A binder for this site on a Bacillota restriction endonuclease has to cover a surface made largely of β-strands, where aromatic and aliphatic side chains lie among histidines, amides and charged groups. The chemical problem is to bury the greasy parts without leaving their polar neighbours deprived of both water and partners.

Target sequence: MGNLLLKQGNEFINRAEISELLGGNPQSGITVASKTNAILLFKNAEELYSDYFYPRGSYEFCMYTGIGRNGHQDSLENKMYDLNMAVLSHKKQGKPLLLFEKRKRKYCFVGEYELTETHQNIQPDDEKFLRRVFVFHLKKIADTAELALF

Starting design, an 85-residue minibinder: YGPRPPFKLKSFQRRFNAFEKEFLRDMANPNIDPDKVIELYHRALDLHVDVFDGIEADPKSKTRHRYFARLGEIIRELERVGFGV

Structure prediction before any mutation:
Amino acid sequence: MGNLLLKQGNEFINRAEISELLGGNPQSGITVASKTNAILLFKNAEELYSDYFYPRGSYEFCMYTGIGRNGHQDSLENKMYDLNMAVLSHKKQGKPLLLFEKRKRKYCFVGEYELTETHQNIQPDDEKFLRRVFVFHLKKIADTAELALF
Amino acid sequence: YGPRPPFKLKSFQRRFNAFEKEFLRDMANPNIDPDKVIELYHRALDLHVDVFDGIEADPKSKTRHRYFARLGEIIRELERVGFGV
């Protein structure tokens, strides 16, 4: 049983490297780590619509859209409901949010974030039907994360 | 996350009118505080979802669709100013 230290700017070749280290689903934008007590969030630097860092040029805040491409994300029938609820309750559950940014060919650890507010937005699904999505307002609270590995 | 209160058009209209007046005044200021832009953005999102609920309850309401479209325009403008998109 050991500790892992992540620092802002640490780089990873792909999702498989992160998943080998921390566990979780290597294909999901939100995943509960299976090898440490944390929730992993992944943001694509080239994503166009609804996920923003601000102020401009800063990682201080992030507007992060909930997971789920179809259906209202706040519906109990949505298959991604539990993952979104895990983010919503992360403080109550004692699970830090760890944010990674996908850049052209690599992933970079950005920092530990904390959920400060939850809003909703309206977005089209794959068939262009409008649906409610979560918008998580995240504040960066640390450049590093020290994690106890299971 | 609990259930939202039912949509009420008259209450919504008062909230929208007050918001739009503030939005137009603040966005005319070339030196607007970036934190104010974010505040306006959050309020616009909340109003937009509220009237979307109203459309789900009365899908043929032209009035509710007009508010929805207007809030979409406002949100896009706030995103341009606040996030540089």

All structures were computed rather than measured, as was each verdict on whether a substitution strengthened, weakened or preserved binding. Substitutions always refer to the binder, which met the target mainly through its second and third helices.

## Step 1: F52->L

Binder F52, in helix 2, lay against target H72, I122, L130 and R132. Replacing it with leucine was predicted to be strongly deleterious. The binder could no longer be placed reliably, which suggests that a smaller, branched side chain could not span this patch as the ring had.

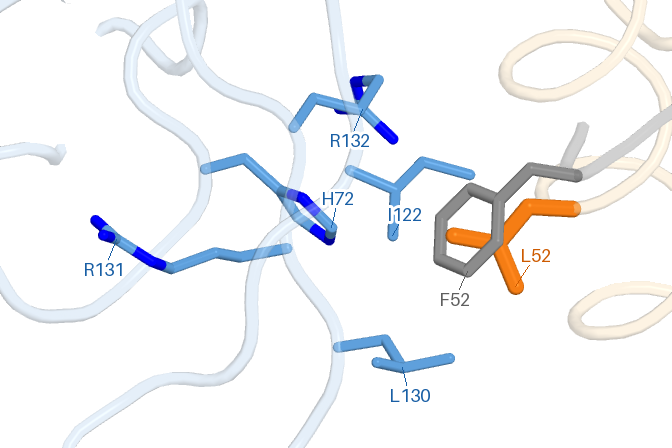
F52->L beside target H72, I122, L130 and R132, with the old side chain gray, the new one orange and target residues blue. These views use one predicted model apiece and draw its polar contacts as dashes; the description keeps to bonds found in a majority of the models.

## Step 2: I38->K and H42->Y

In helix 2, I38 contacted target Y54, while H42 met target M63, H119 and H137. With both replaced, the modelled interface deteriorated sharply. No dependable binding mode emerged, so the new charge, the larger ring or both could have been responsible.

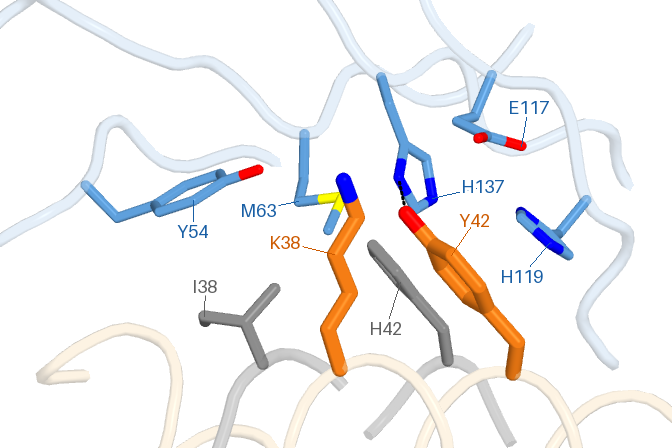
H42->Y and I38->K with target Y54, M63, E117, H119 and H137.

## Step 3: E56->D and E79->L

Binder E56 in helix 2 formed a salt bridge with target R132, and E79 in helix 3 rested on target Y52. Predicted affinity was lower for the double substitution. Leucine kept the tyrosine contact, but aspartate lost the bridge, probably for lack of reach. Binder Y1 and F52 also parted from target Q120 and H72, respectively.

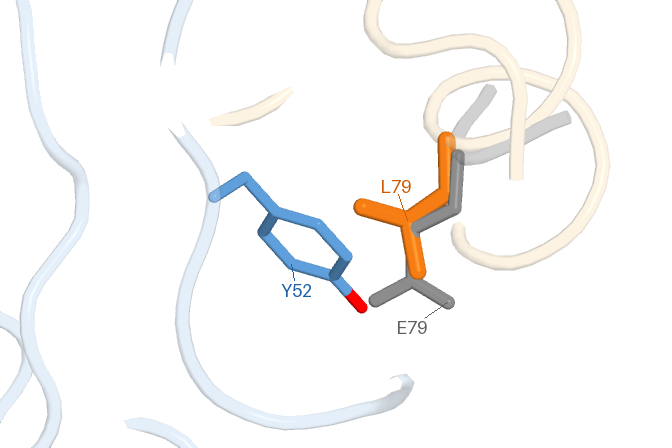
E79->L next to target Y52.

## Step 4: D46->N and F68->W

Binder D46 in helix 2 only grazed target H119, whereas F68 in helix 3 covered target I122 and L130. The pair was predicted to impair binding severely. The complex had no trustworthy geometry; crowding by the indole is plausible, although this step could not separate the two substitutions.

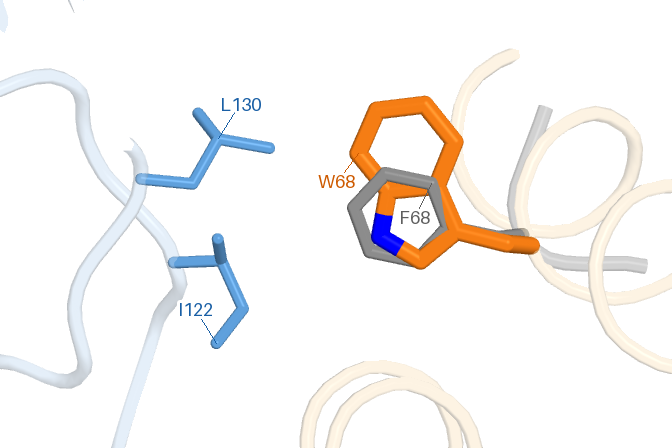
F68->W with target I122 and L130.

## Step 5: I38->E and L45->F

These substitutions replaced two aliphatic residues of helix 2, I38 against target Y54 and L45 against target N121. The variant was far inferior by the score. It found no convincing placement, leaving the cost of burying a carboxylate and the bulk of phenylalanine as untested explanations.

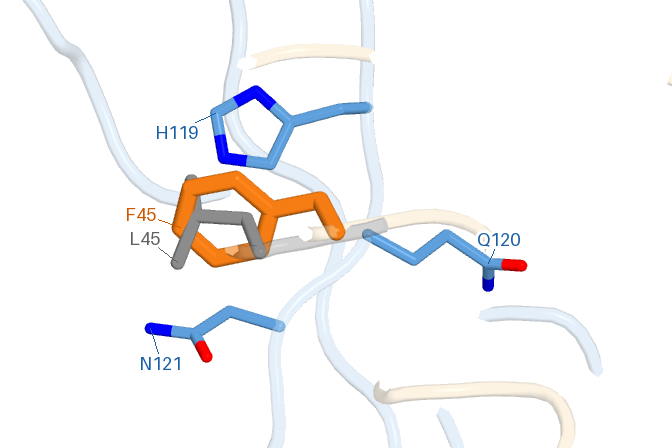
L45->F near target H119, Q120 and N121.

## Step 6: L45->F and F83->L

The same substitution over target N121 was now paired with one at binder F83, whose ring reached from helix 3 to target Y52, Y54 and M63. Predicted affinity was much lower. With the arrangement again uncertain, either added bulk at one position or lost aromatic surface at the other might account for it.

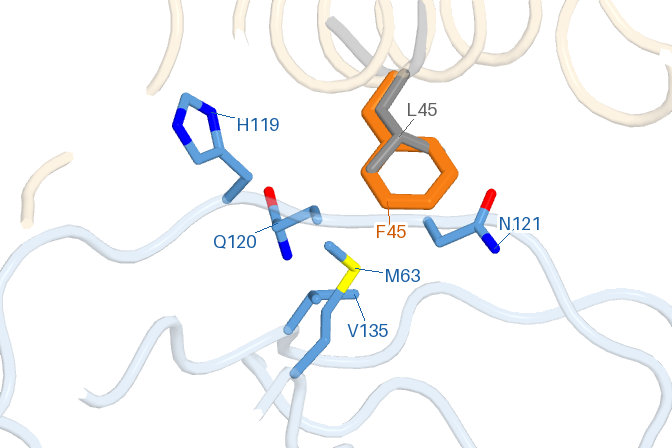
L45->F with target M63, H119, Q120, N121 and V135.

## Step 7: R4->K and F68->H

R4, in the binder's N-terminal loop, made a salt bridge to target D74 and a hydrogen bond to Q120, though it lay near the like-charged target R132. Changing it together with F68, the cover for target I122 and L130, was predicted to be highly deleterious. Lysine merely brushed target Q120, and histidine target L130. The likely cost was the loss of polar anchoring and hydrophobic burial at once.

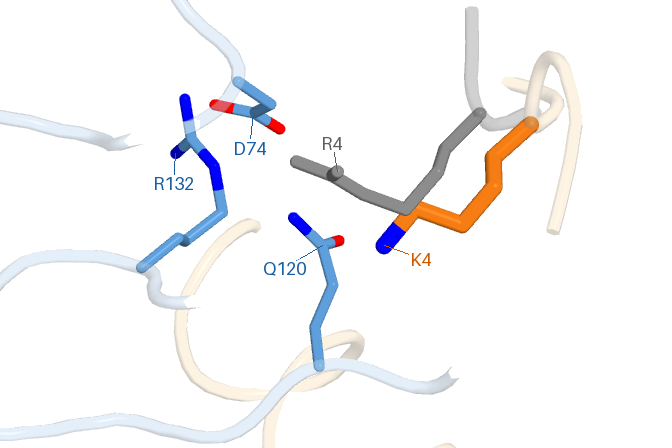
R4->K among target D74, Q120 and R132.

## Step 8: D46->N and F68->P

Asparagine again replaced D46 at the fringe of target H119, while proline replaced the ring over target I122 and L130. The modelled interface deteriorated. N46 remained marginal, and P68 made no lasting contact. Nearby, binder H48 lost target I122 and binder F52 lost target R132, while small gains elsewhere apparently did not compensate. Proline may also have strained helix 3.

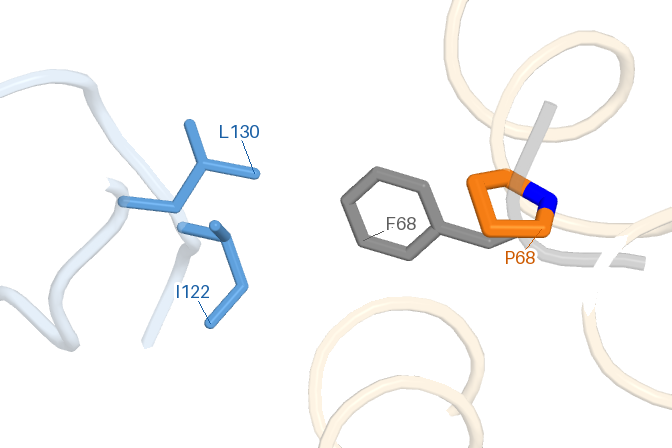
F68->P beside target I122 and L130.

## Step 9: H42->F

Binder H42, lying against target M63, H119 and H137, was changed alone to phenylalanine. Predicted affinity was much higher, and this became the running best. The ring kept those partners and added target E117, while binder D46 gained a hydrogen bond to target H119. Phenylalanine probably suited the methionine and histidine surfaces because it has no polar atoms to desolvate. The tyrosine in step 2 had brought a hydroxyl, as well as a companion substitution.

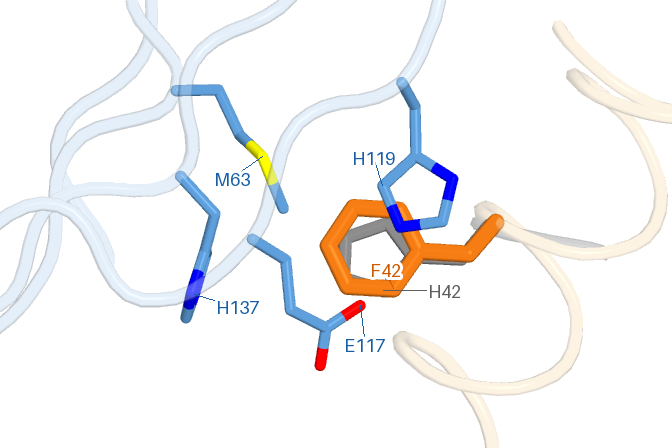
H42->F with target M63, E117, H119 and H137.

## Step 10: F42->L and E79->A

Leucine replaced the new ring over target M63, E117, H119 and H137, and alanine replaced E79, which now both touched and hydrogen-bonded to target Y52. The combination was predicted to impair binding. L42 reached only target M63 and H119, A79 scarcely met the tyrosine, and binder Y41 lost its contact with target M63. Both smaller side chains may have contributed.

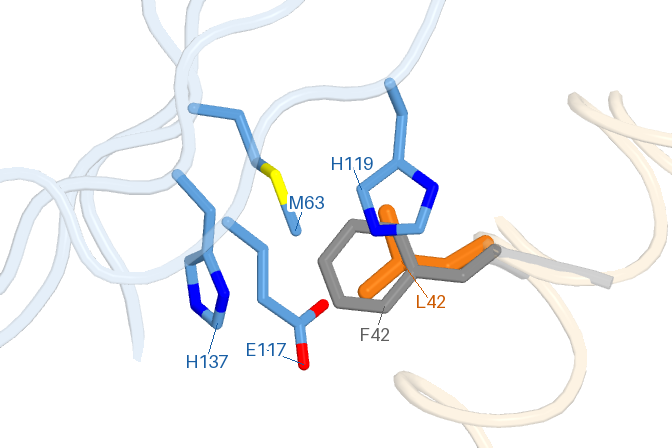
F42->L with target M63, E117, H119 and H137.

## Step 11: H48->L and G82->A

H48 in helix 2 leaned on target I122, and G82 in helix 3 just skimmed target Y54. The modelled interface improved, and both substitutions were carried forward. Each position kept its partner; elsewhere binder Y1 gained target D74, and binder D53 lost its salt bridge to target R132. Leucine may be a better match for isoleucine, and alanine usually stabilizes a helix relative to glycine, but their effects were not separated.

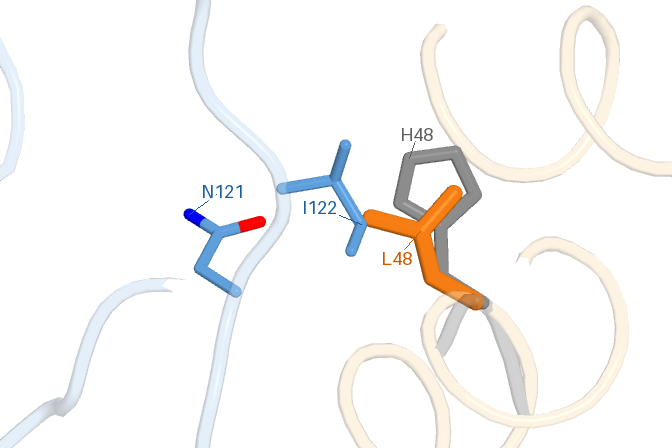
H48->L near target N121 and I122.

## Step 12: Y41->E and D46->N

In helix 2, Y41 lay on target M63 and D46 hydrogen-bonded to target H119. The double substitution was inferior to the running best by the score. Asparagine preserved the bond, but glutamate hardly reached the methionine, and binder Y1 and F52 lost target D74 and H72, respectively. A carboxylate was presumably a poor neighbour for the nonpolar thioether.

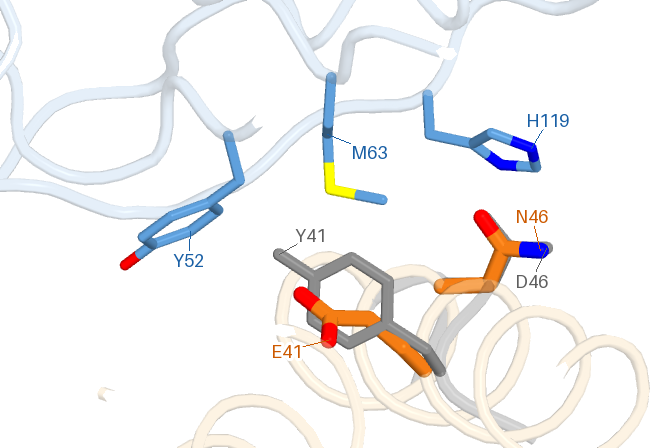
Y41->E and D46->N with target Y52, M63 and H119.

## Step 13: F68->Y

This added a hydroxyl to the binder ring over target I122 and L130. It was predicted to be neutral, and F68 was retained. Tyrosine kept only the isoleucine contact, while the bridge from binder D53 to target R132 returned, perhaps offsetting the loss.

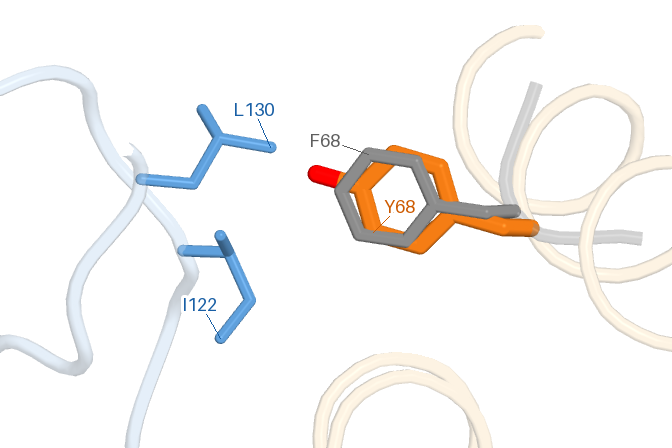
F68->Y beside target I122 and L130.

## Step 14: D46->N

Binder D46, the hydrogen-bond partner of target H119, now became asparagine on its own. Predicted affinity was essentially unchanged, and the running best stood. The bond survived, and binder Y1 gained contact with target T118, including a backbone hydrogen bond. The charge thus seemed dispensable, which points to the companion substitutions in steps 4, 8 and 12, although the first two used an earlier design.

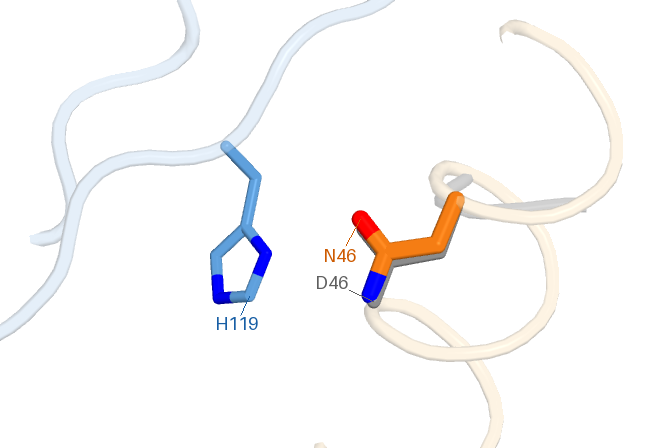
D46->N next to target H119.

## Step 15: Y41->F

Here the binder ring on target M63 lost its hydroxyl. The change was predicted to be deleterious. Phenylalanine still touched the methionine, but binder Y1 lost target D74 and binder F42 lost target E117. The hydroxyl may have helped seat the binder, though the local contacts do not show how.

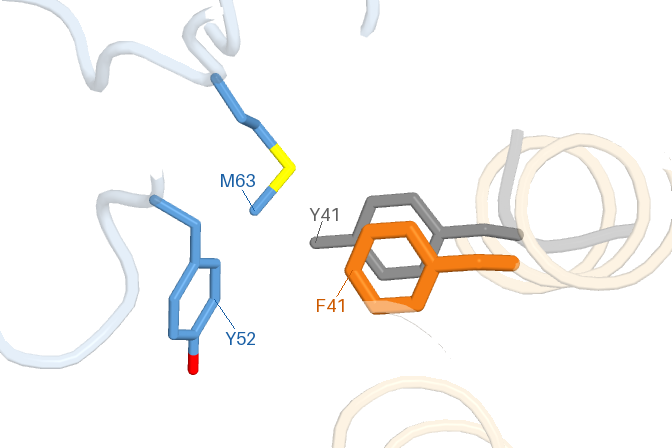
Y41->F with target Y52 and M63.

## Step 16: L45->A and F68->D

Binder L45, over target N121, was truncated, and F68, over target I122 and L130, became an acid. The modelled interface deteriorated greatly. Alanine still met the asparagine, but aspartate held no stable contact, and binder F42 and F52 lost target E117 and R132, respectively. New contacts from binder V49 and D53 to that arginine apparently could not replace the missing nonpolar surface.

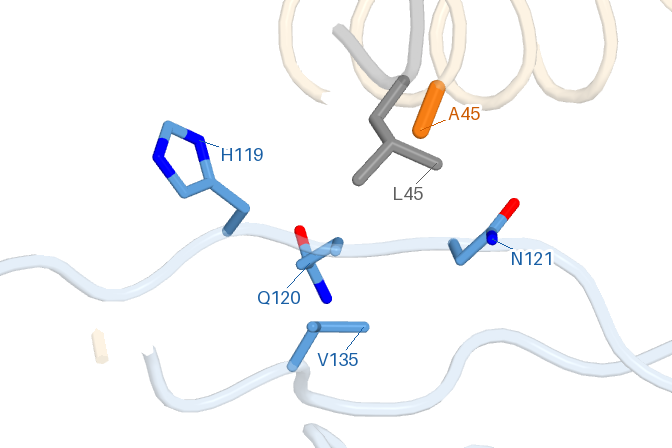
L45->A near target H119, Q120, N121 and V135.

## Step 17: L45->T

The leucine against target N121 was exchanged for threonine, with nothing else altered. Predicted affinity was far lower. Threonine kept that contact and even hydrogen-bonded to the backbone of target Q120, but binder F42, F52 and E79 each lost a contact. A short, β-branched residue probably filled the space less well and was less suited to the helix.

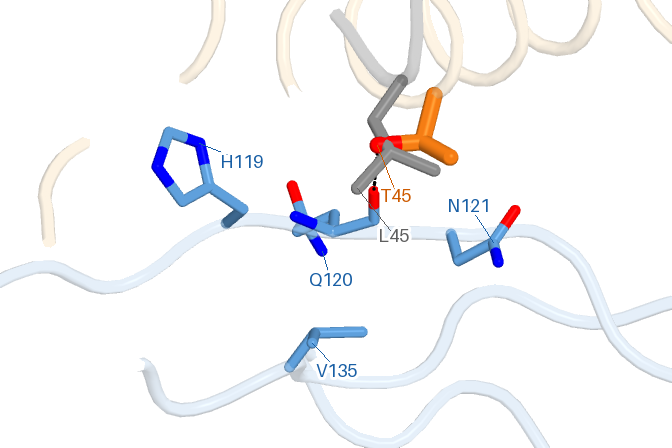
L45->T near target H119, Q120, N121 and V135.

## Step 18: D46->M

Methionine replaced the binder aspartate that hydrogen-bonded to target H119. The substitution was predicted to be neutral and was not kept. M46 had no persistent target partner, suggesting that the bond had contributed little.

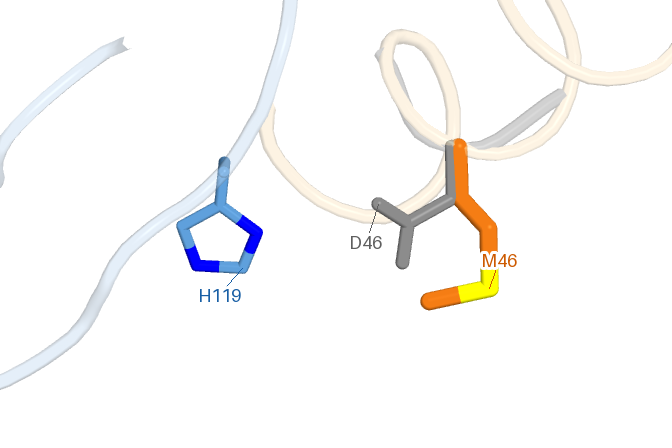
D46->M beside target H119.

## The resulting design

The overall best came from step 11 and carried H42->F, H48->L and G82->A. It was far superior to the start by the score, and its interface was predicted with confidence.

Final sequence: YGPRPPFKLKSFQRRFNAFEKEFLRDMANPNIDPDKVIELYFRALDLLVDVFDGIEADPKSKTRHRYFARLGEIIRELERVAFGV

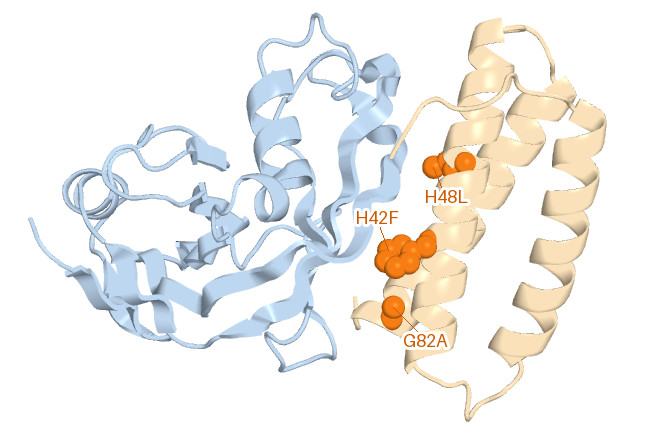
The final complex, with the target pale blue, the binder pale orange and side chains that differ from the start as orange spheres.

## What this target wants from a binder

The predictions favored a largely hydrophobic face on helix 2. Single substitutions gave the clearest support for phenylalanine at binder position 42 against target M63, H119 and H137, phenylalanine at 52 against target I122 and L130, leucine at 45 over target N121, and tyrosine at 41 beside target M63. Binder L48 and A82 were favored as a pair, and position 68 accepted phenylalanine or tyrosine.

Binder I38, E79 and F83 covered the target's tyrosines, while binder R4 and E56 supplied salt bridges to target D74 and R132. These were changed only in pairs of substitutions, so the case for keeping them is less certain. Binder position 46 was tolerant.

The predictions argued against shrinking the central rings or putting short, polar or charged residues in place of nonpolar contacts, even when that brought an extra hydrogen bond.